Scientist: What is the target?

Colleague: A GGDEF domain-containing protein from Vibrio rotiferianus, possibly just one domain of it.

Scientist: Our binder is a 73-residue minibinder.

Target: MRNQASSMITGIDDFKAINDTYGHSAGDAILKEFAIRVKGHTRNTDIFSRFGGEEFILLIPNTFLATANKKAQKILQSISMEPFVIDGKVINVTSSIGVAEGNFNDNFNLDALISNADKALYSAKMNGKNRVEVYKL

Starting binder: MNRIEFLDKEELEARFEEIFRLIDEADGEDISDEERERVEEIREAAENIDDVDSMEILENLFFLVMLAERLAE

In silico complex, binder last:
């Protein structure tokens, strides 16, 4: 029996620049394809939703931080190494990902699990983007 | 937290229905009275999902998934 859960928040790097260069219609298509790719790395038990304009959150039940980090690295590579083809145009996209872990017990705080991943995401963007950062307790 | 947005309402509703089915099939003996009461509260909220805050939906779904995973062990 496991009480661990992990979270990750992932966002498209430089999304405003993508919209400015290719238009908002292309940006919307990129968001849709980004979501499809992230969801493709999820299990049926994972919880996936949008988290703001160009960010998505994944809650990963019964998953230690190390395993969540490996999943985040696979997502990162899927986004960066497989180009986005929108209306025949090849668009290179990268992502930044923040990862956190929590213990699902009587004192469990989902807000903290989400907030910690969000803080790690901020660090990933500050440290050069196109990377995974793990929230350190 | 109003940043949470579920992209497909039908998928969300089907997800709740499947998890409730899994919990109901677990015979209930491994579920505490407190857990059972919360499951019923979540079931009632899910009947009117459009009236439920998106963060509360996330919290409810997360609780049910964690419970269902434990019962399946």
């Amino acid at each position: 029996m496991r009480n661990q859960a992990s979270s990750m928040i992932t966002g498209i790097d430089d999304f405003k620049a993508i919209n400015d260069t290719y238009g908002h219609s292309a940006g919307d298509a990129i968001l849709k394809e980004f979501a499809i790719r992230v969801k493709g790395h999820t299990r049926n038990t994972d919880i996936f939703s949008r988290f703001g304009g160009e960010e998505f959150i994944l809650l990963i039940p019964n998953t230690f931080l190390a395993t969540a980090n490996k999943k985040a690295q696979k997502i990162l590579q899927s986004i960066s190494m497989e180009p986005f083809v929108i209306d025949g145009k090849v668009i290179n996209v990268t992502s930044s990902i923040g990862v956190a872990e929590g213990n699902f017990n009587d004192n469990f705080n989902l807000d903290a699990l989400i907030s910690n991943a969000d803080k790690a995401l901020y660090s990933a963007k500050m440290n050069g983007k196109n990377r995974v950062e793990v929230y350190k307790l | 937290m109003n940043r949470i947005e579920f992209l497909d309402k039908e998928e969300l509703e089907a997800r709740f229905e499947e998890i409730f089915r899994l919990i109901d099939e677990a015979d209930g003996e491994d579920i505490s009275d407190e857990e059972r009461e919360r499951v019923e509260e979540i079931r009632e909220a899910a009947e009117n999902i459009d009236d439920v805050d998106s963060m509360e939906i996330l919290e409810n779904l997360f609780f049910l998934v964690m419970l269902a995973e434990r019962l399946a062990e």

Where does it sit?

Colleague: Its N-terminal loop follows the target strand around R50 and F51, its first helix approaches target K39 and loop N44–D46, and its third helix covers a hydrophobic patch including target I47, L59 and L110. All structures and binding effects here are computed, not measured. Each round is compared with the parent sequence, the best so far, and only improvements carry forward.

Scientist: In the first helix, binder R15 hydrogen-bonds to the backbone of target N44, T45 and D46. What does R15Y do?

Colleague: Predicted affinity falls sharply. Tyrosine keeps only the N44 bond, and binder R3 loses its backbone bond to target G52. The rigid ring may fit poorly here and disturb the pose.

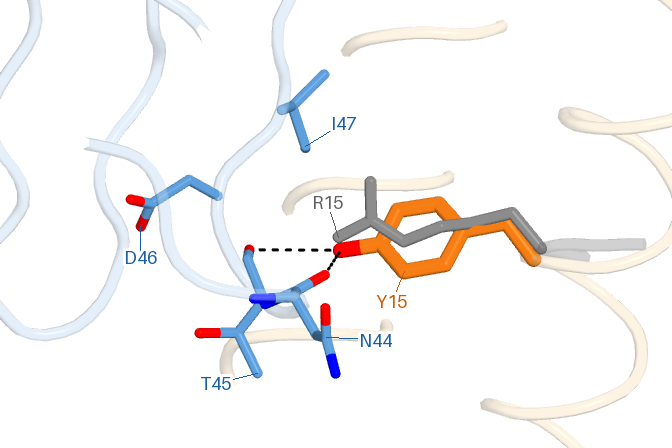
R15Y beside target N44, T45 and D46, with the old side chain gray, the new one orange and target residues blue. Dashes in these pictures mark polar contacts in a single prediction; a bond that most other predictions lack is treated as absent in the text.

Scientist: And E69Q? That third-helix glutamate rests against target T45 and hydrogen-bonds to target N62.

Colleague: Predicted affinity holds steady. Glutamine keeps both contacts, so the charge seems unnecessary.

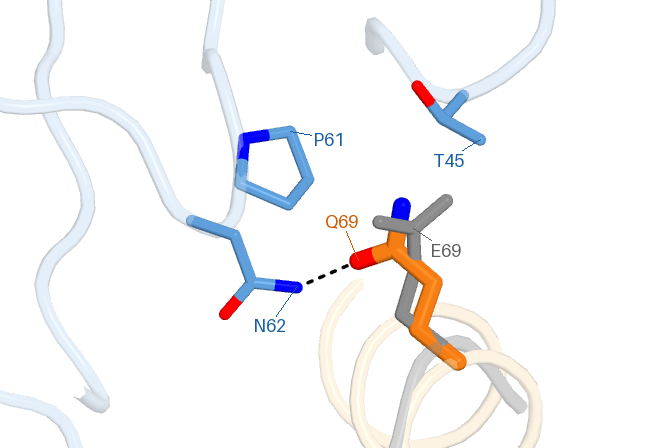
E69Q with target T45, P61 and N62.

Scientist: Binder L58, in the same helix, touches target L59 and L110. What about L58M?

Colleague: Predicted affinity rises, and M58 enters the parent sequence. Methionine keeps those contacts and adds target I47. Its longer, flexible chain probably fills the hydrophobic patch better.

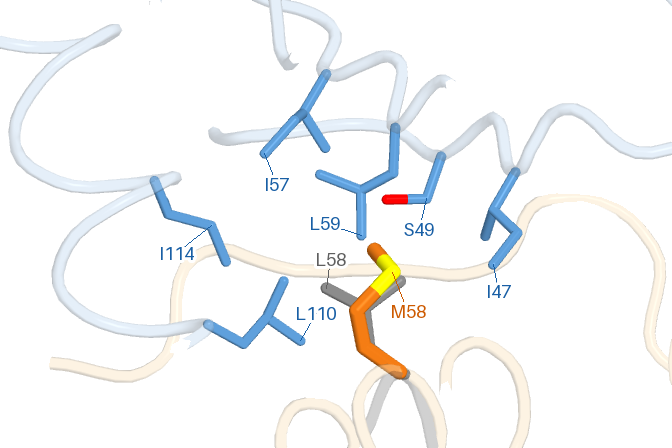
L58M among target I47, I57, L59 and L110.

Scientist: Next is R3K, in the N-terminal loop. The arginine touches target F51, bonds backbone to backbone with G52, and forms salt bridges with target E55 and D118.

Colleague: Predicted affinity barely moves. Lysine keeps the F51 and G52 contacts without the salt bridges, so those appear dispensable here.

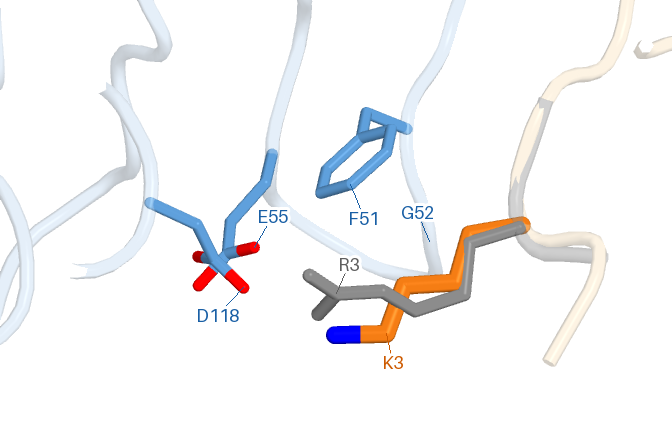
R3K near target F51, G52, E55 and D118.

Scientist: How does V65T fare, where the third helix meets target T45 and P61?

Colleague: It leaves predicted affinity about level. Threonine has nearly valine's shape and touches the same residues, so this spot apparently tolerates a hydroxyl.

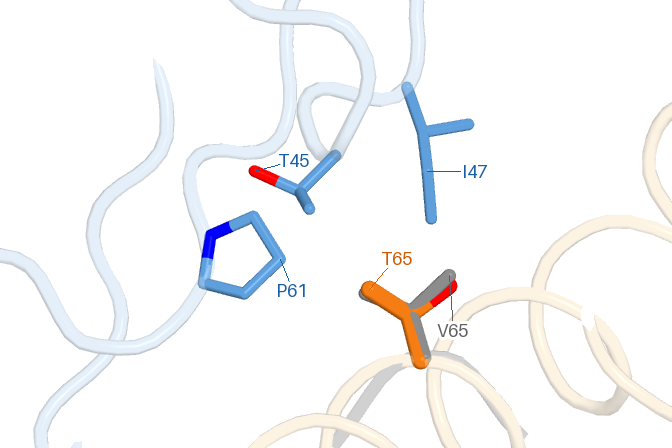
V65T beside target T45, I47 and P61.

Scientist: Binder I4 lies against target F51. What happens with I4Y?

Colleague: Predicted affinity falls a long way. Tyrosine leaves F51 and only grazes target R50, while binder R3 loses its salt bridges and binder L7 its R50 contact. The larger ring probably cannot fit where isoleucine does, displacing the loop.

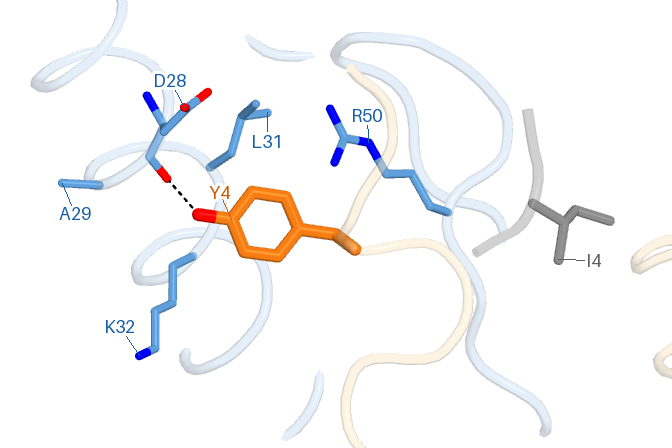
I4Y, with the old binder laid onto the new pose, near target D28, L31, K32 and R50.

Scientist: Further along that loop, L7 leans on target R50. And L7V?

Colleague: There is little difference in predicted affinity. Valine still reaches R50, so a shorter aliphatic chain seems enough.

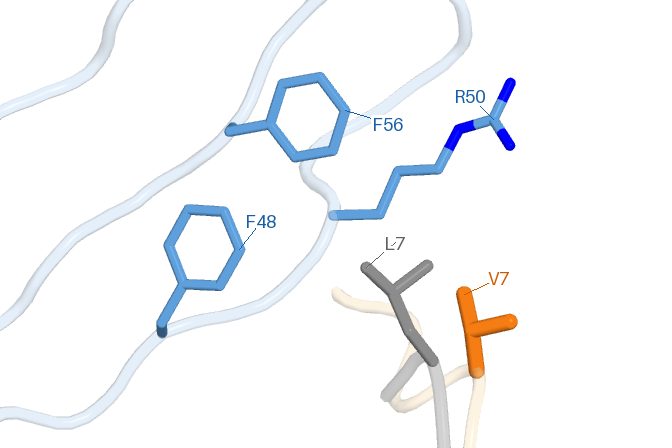
L7V with target F48, R50 and F56.

Scientist: What about S54G? That third-helix serine has no lasting contact with the target.

Colleague: Predicted affinity rises, so G54 is kept. Glycine makes no steady contact either. Elsewhere, binder F6 gains target I47, while binder F62 loses target F108 and binder E69 a hydrogen bond to target T45. The binder may settle differently, but the contacts offer no clear explanation.

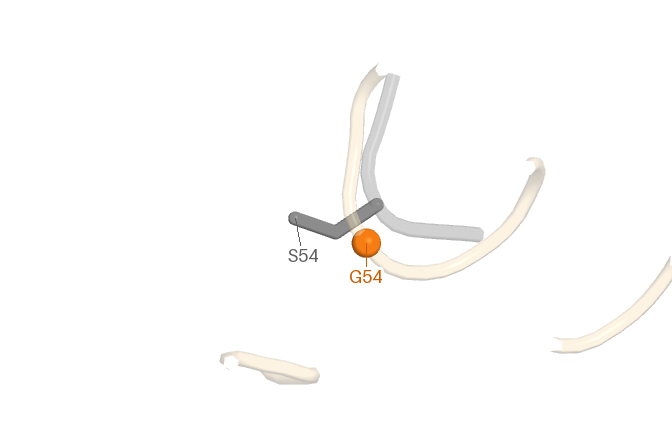
S54G, with no target residue close enough to draw.

Scientist: Next door, binder M55 nestles against target L110, D111 and I114. What does M55R give?

Colleague: Much the same predicted affinity. Arginine keeps L110, loses I114 and forms a salt bridge with D111, and binder E59 no longer sits near that like charge. Better electrostatics may just offset lost packing.

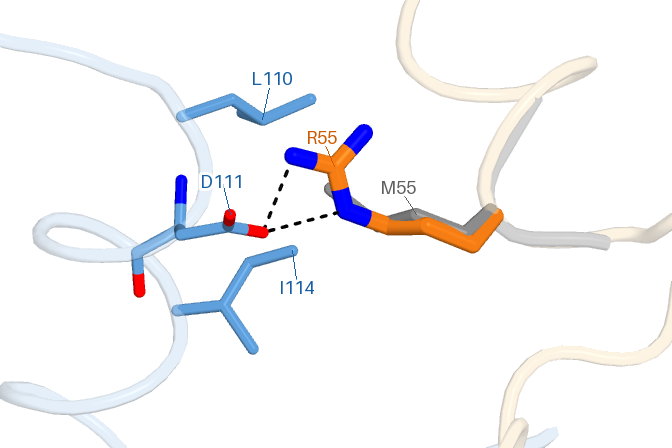
M55R against target L110, D111 and I114.

Scientist: Binder E5 pairs its backbone with that of target R50. Does E5Q matter?

Colleague: Predicted affinity is essentially unchanged. The bond persists, as expected for one that uses no side-chain atoms.

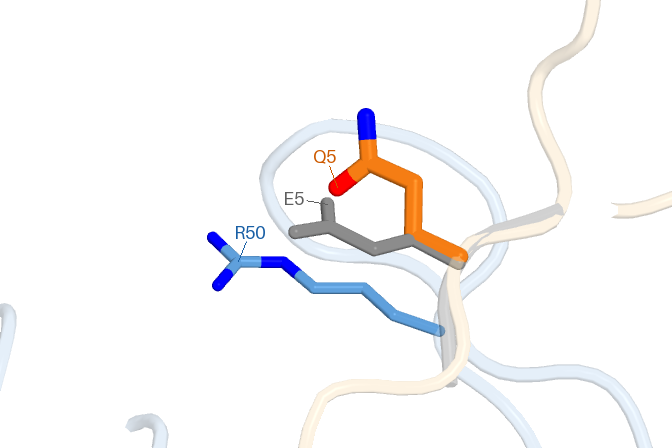
E5Q beside target R50.

Scientist: Now M55R, F62L and E73Q together. Binder M55 touches target L110, D111 and I114, F62 in the same helix touches target A5, F104 and L110, and terminal E73 has no steady partner.

Colleague: Together they make predicted affinity rise, and all three join the parent sequence. R55 again bridges to D111, and Q73 stays free. L62 contacts target I47, L59, P61, F104 and F108, and binder M66 gains F104. Since M55R alone is neutral, leucine fitting the patch better is a plausible reason, though this round cannot isolate it.

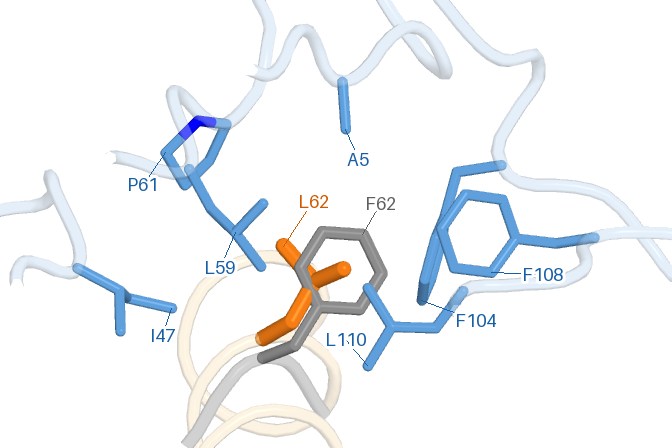
F62L among target I47, L59, P61, F104 and F108.

Scientist: What about R3F, replacing the arginine that contacts target F51, G52, E55 and D118?

Colleague: Predicted affinity stays about where it was. Phenylalanine keeps the G52 backbone bond and lies against that glycine, losing the other contacts, while binder N2 picks up F51. As with lysine, the backbone seems to matter more than the side chain.

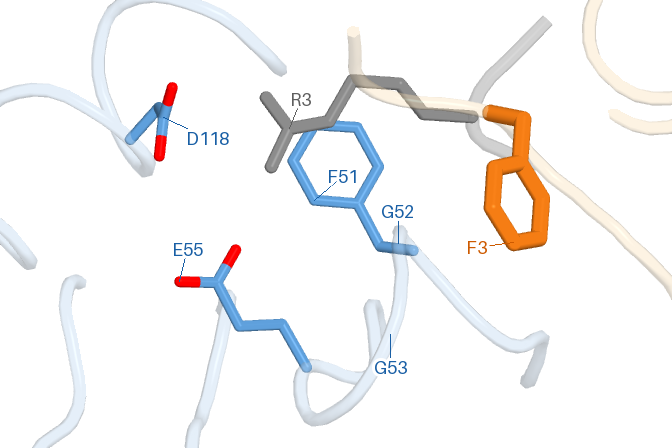
R3F near target F51, G52, E55 and D118.

Scientist: This round combines E5K, L7I and Q73R. Binder E5 bonds to target R50's backbone, L7 rests on R50, and Q73 has no steady contact.

Colleague: No clear shift in predicted affinity follows. K5 keeps the backbone bond, I7 only brushes R50, and R73 skims target R2 and N62. These side chains may contribute little, although opposing effects could cancel.

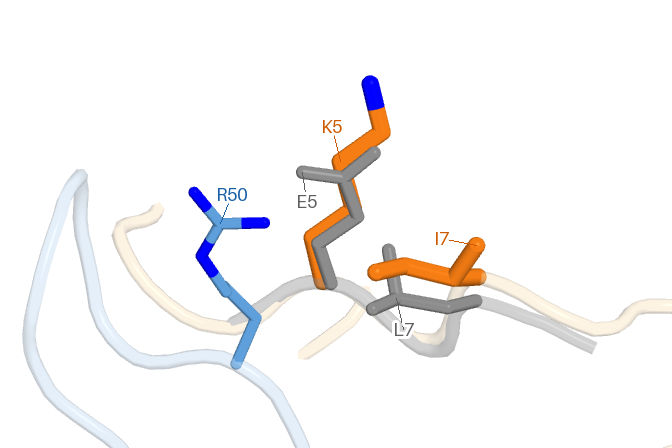
E5K and L7I beside target R50.

Scientist: In the first helix, E11 forms a salt bridge with target K39. And E11D?

Colleague: Predicted affinity is similar. The shorter aspartate hardly reaches K39, suggesting that the bridge adds little.

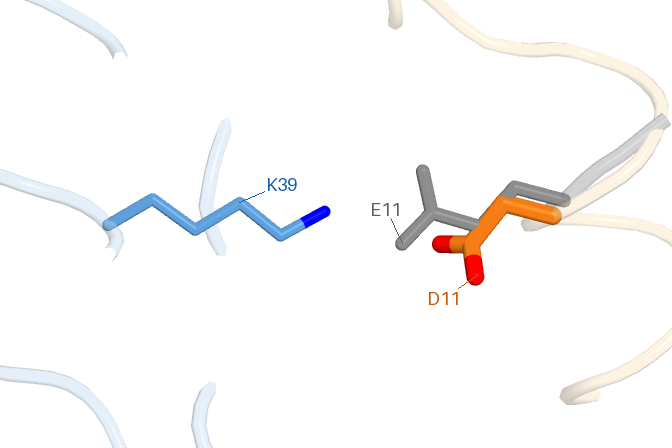
E11D with target K39.

Scientist: What does R15S do, given the arginine's bonds to the backbone of target N44, T45 and D46?

Colleague: Predicted affinity remains about even, although serine makes no steady contact. Those bonds therefore look optional, and tyrosine's penalty more likely comes from its bulky ring.

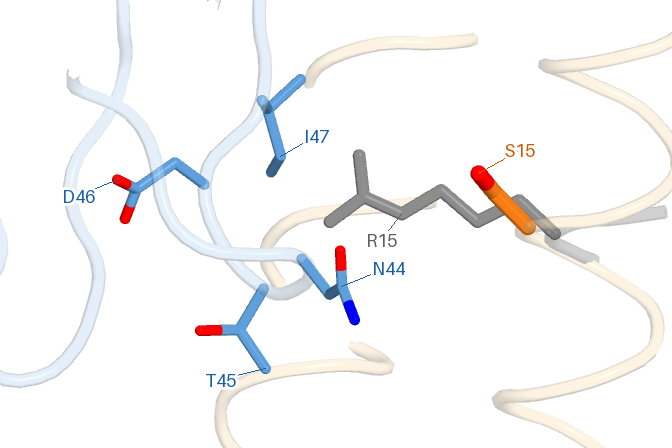
R15S near target N44, T45 and D46.

Scientist: How about N2R, R3K and E69S together? Binder N2 has no steady contact, R3 engages target F51, G52, E55 and D118, and E69 meets target T45 and N62.

Colleague: Predicted affinity rises, and all three are kept. Binder R2 now lies against F51 and G52 and takes over the salt bridges to E55 and D118. K3 retains only the G52 backbone bond, and S69 only the N62 hydrogen bond. Arginine may reach the acidic pair more comfortably from position 2, but no single change can be credited.

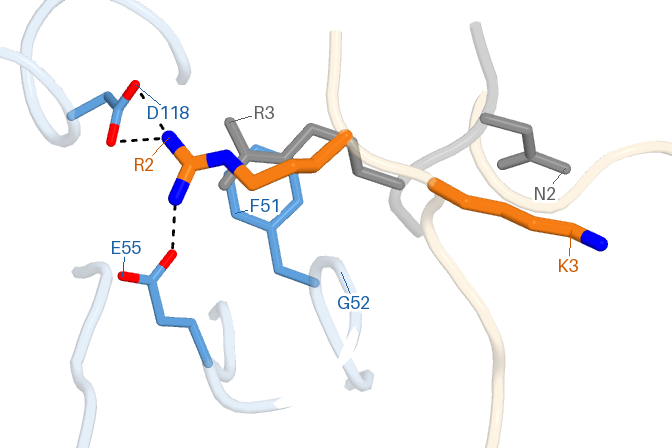
N2R and R3K with target F51, G52, E55 and D118.

Scientist: Which design is best overall?

Colleague: That one, carrying N2R, R3K, S54G, M55R, L58M, F62L, E69S and E73Q. Its predicted affinity is far above the start's, and its interface is modelled with confidence.

Final binder: MRKIEFLDKEELEARFEEIFRLIDEADGEDISDEERERVEEIREAAENIDDVDGREIMENLLFLVMLASRLAQ

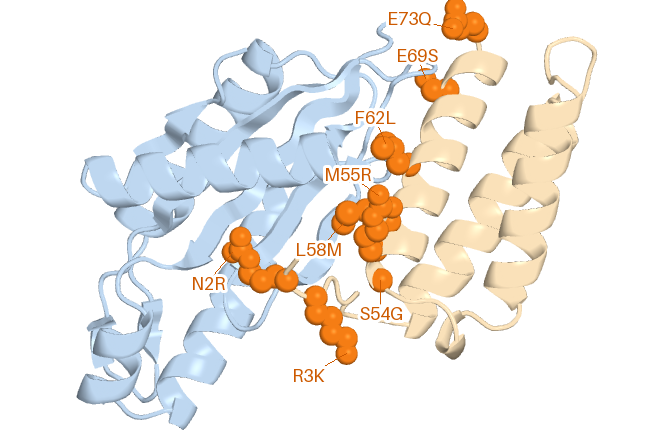
The whole final complex, with the target pale blue, the binder pale orange and side chains that differ from the start as orange spheres.

Scientist: So what does this target want from a binder?

Colleague: The predictions favor a hydrophobic third-helix face over target I47, L59, P61 and F104. Methionine beats leucine at binder position 58, and leucine at 62 belongs to an improving combination, flanked by L61, V65 and M66. Glycine is favored at 54, for unclear reasons.

They also favor an N-terminal loop whose backbone pairs with target G52 and R50 through binder positions 3 and 5, with isoleucine at 4 against target F51. Binder arginines at 2 and 55 complement the target's acidic E55, D118 and D111, though neither is shown to help alone. Binder positions 3, 5, 7, 11, 65 and 69 tolerate the alternatives tried. What to avoid is tyrosine, and perhaps similarly bulky rings, at binder positions 4 and 15.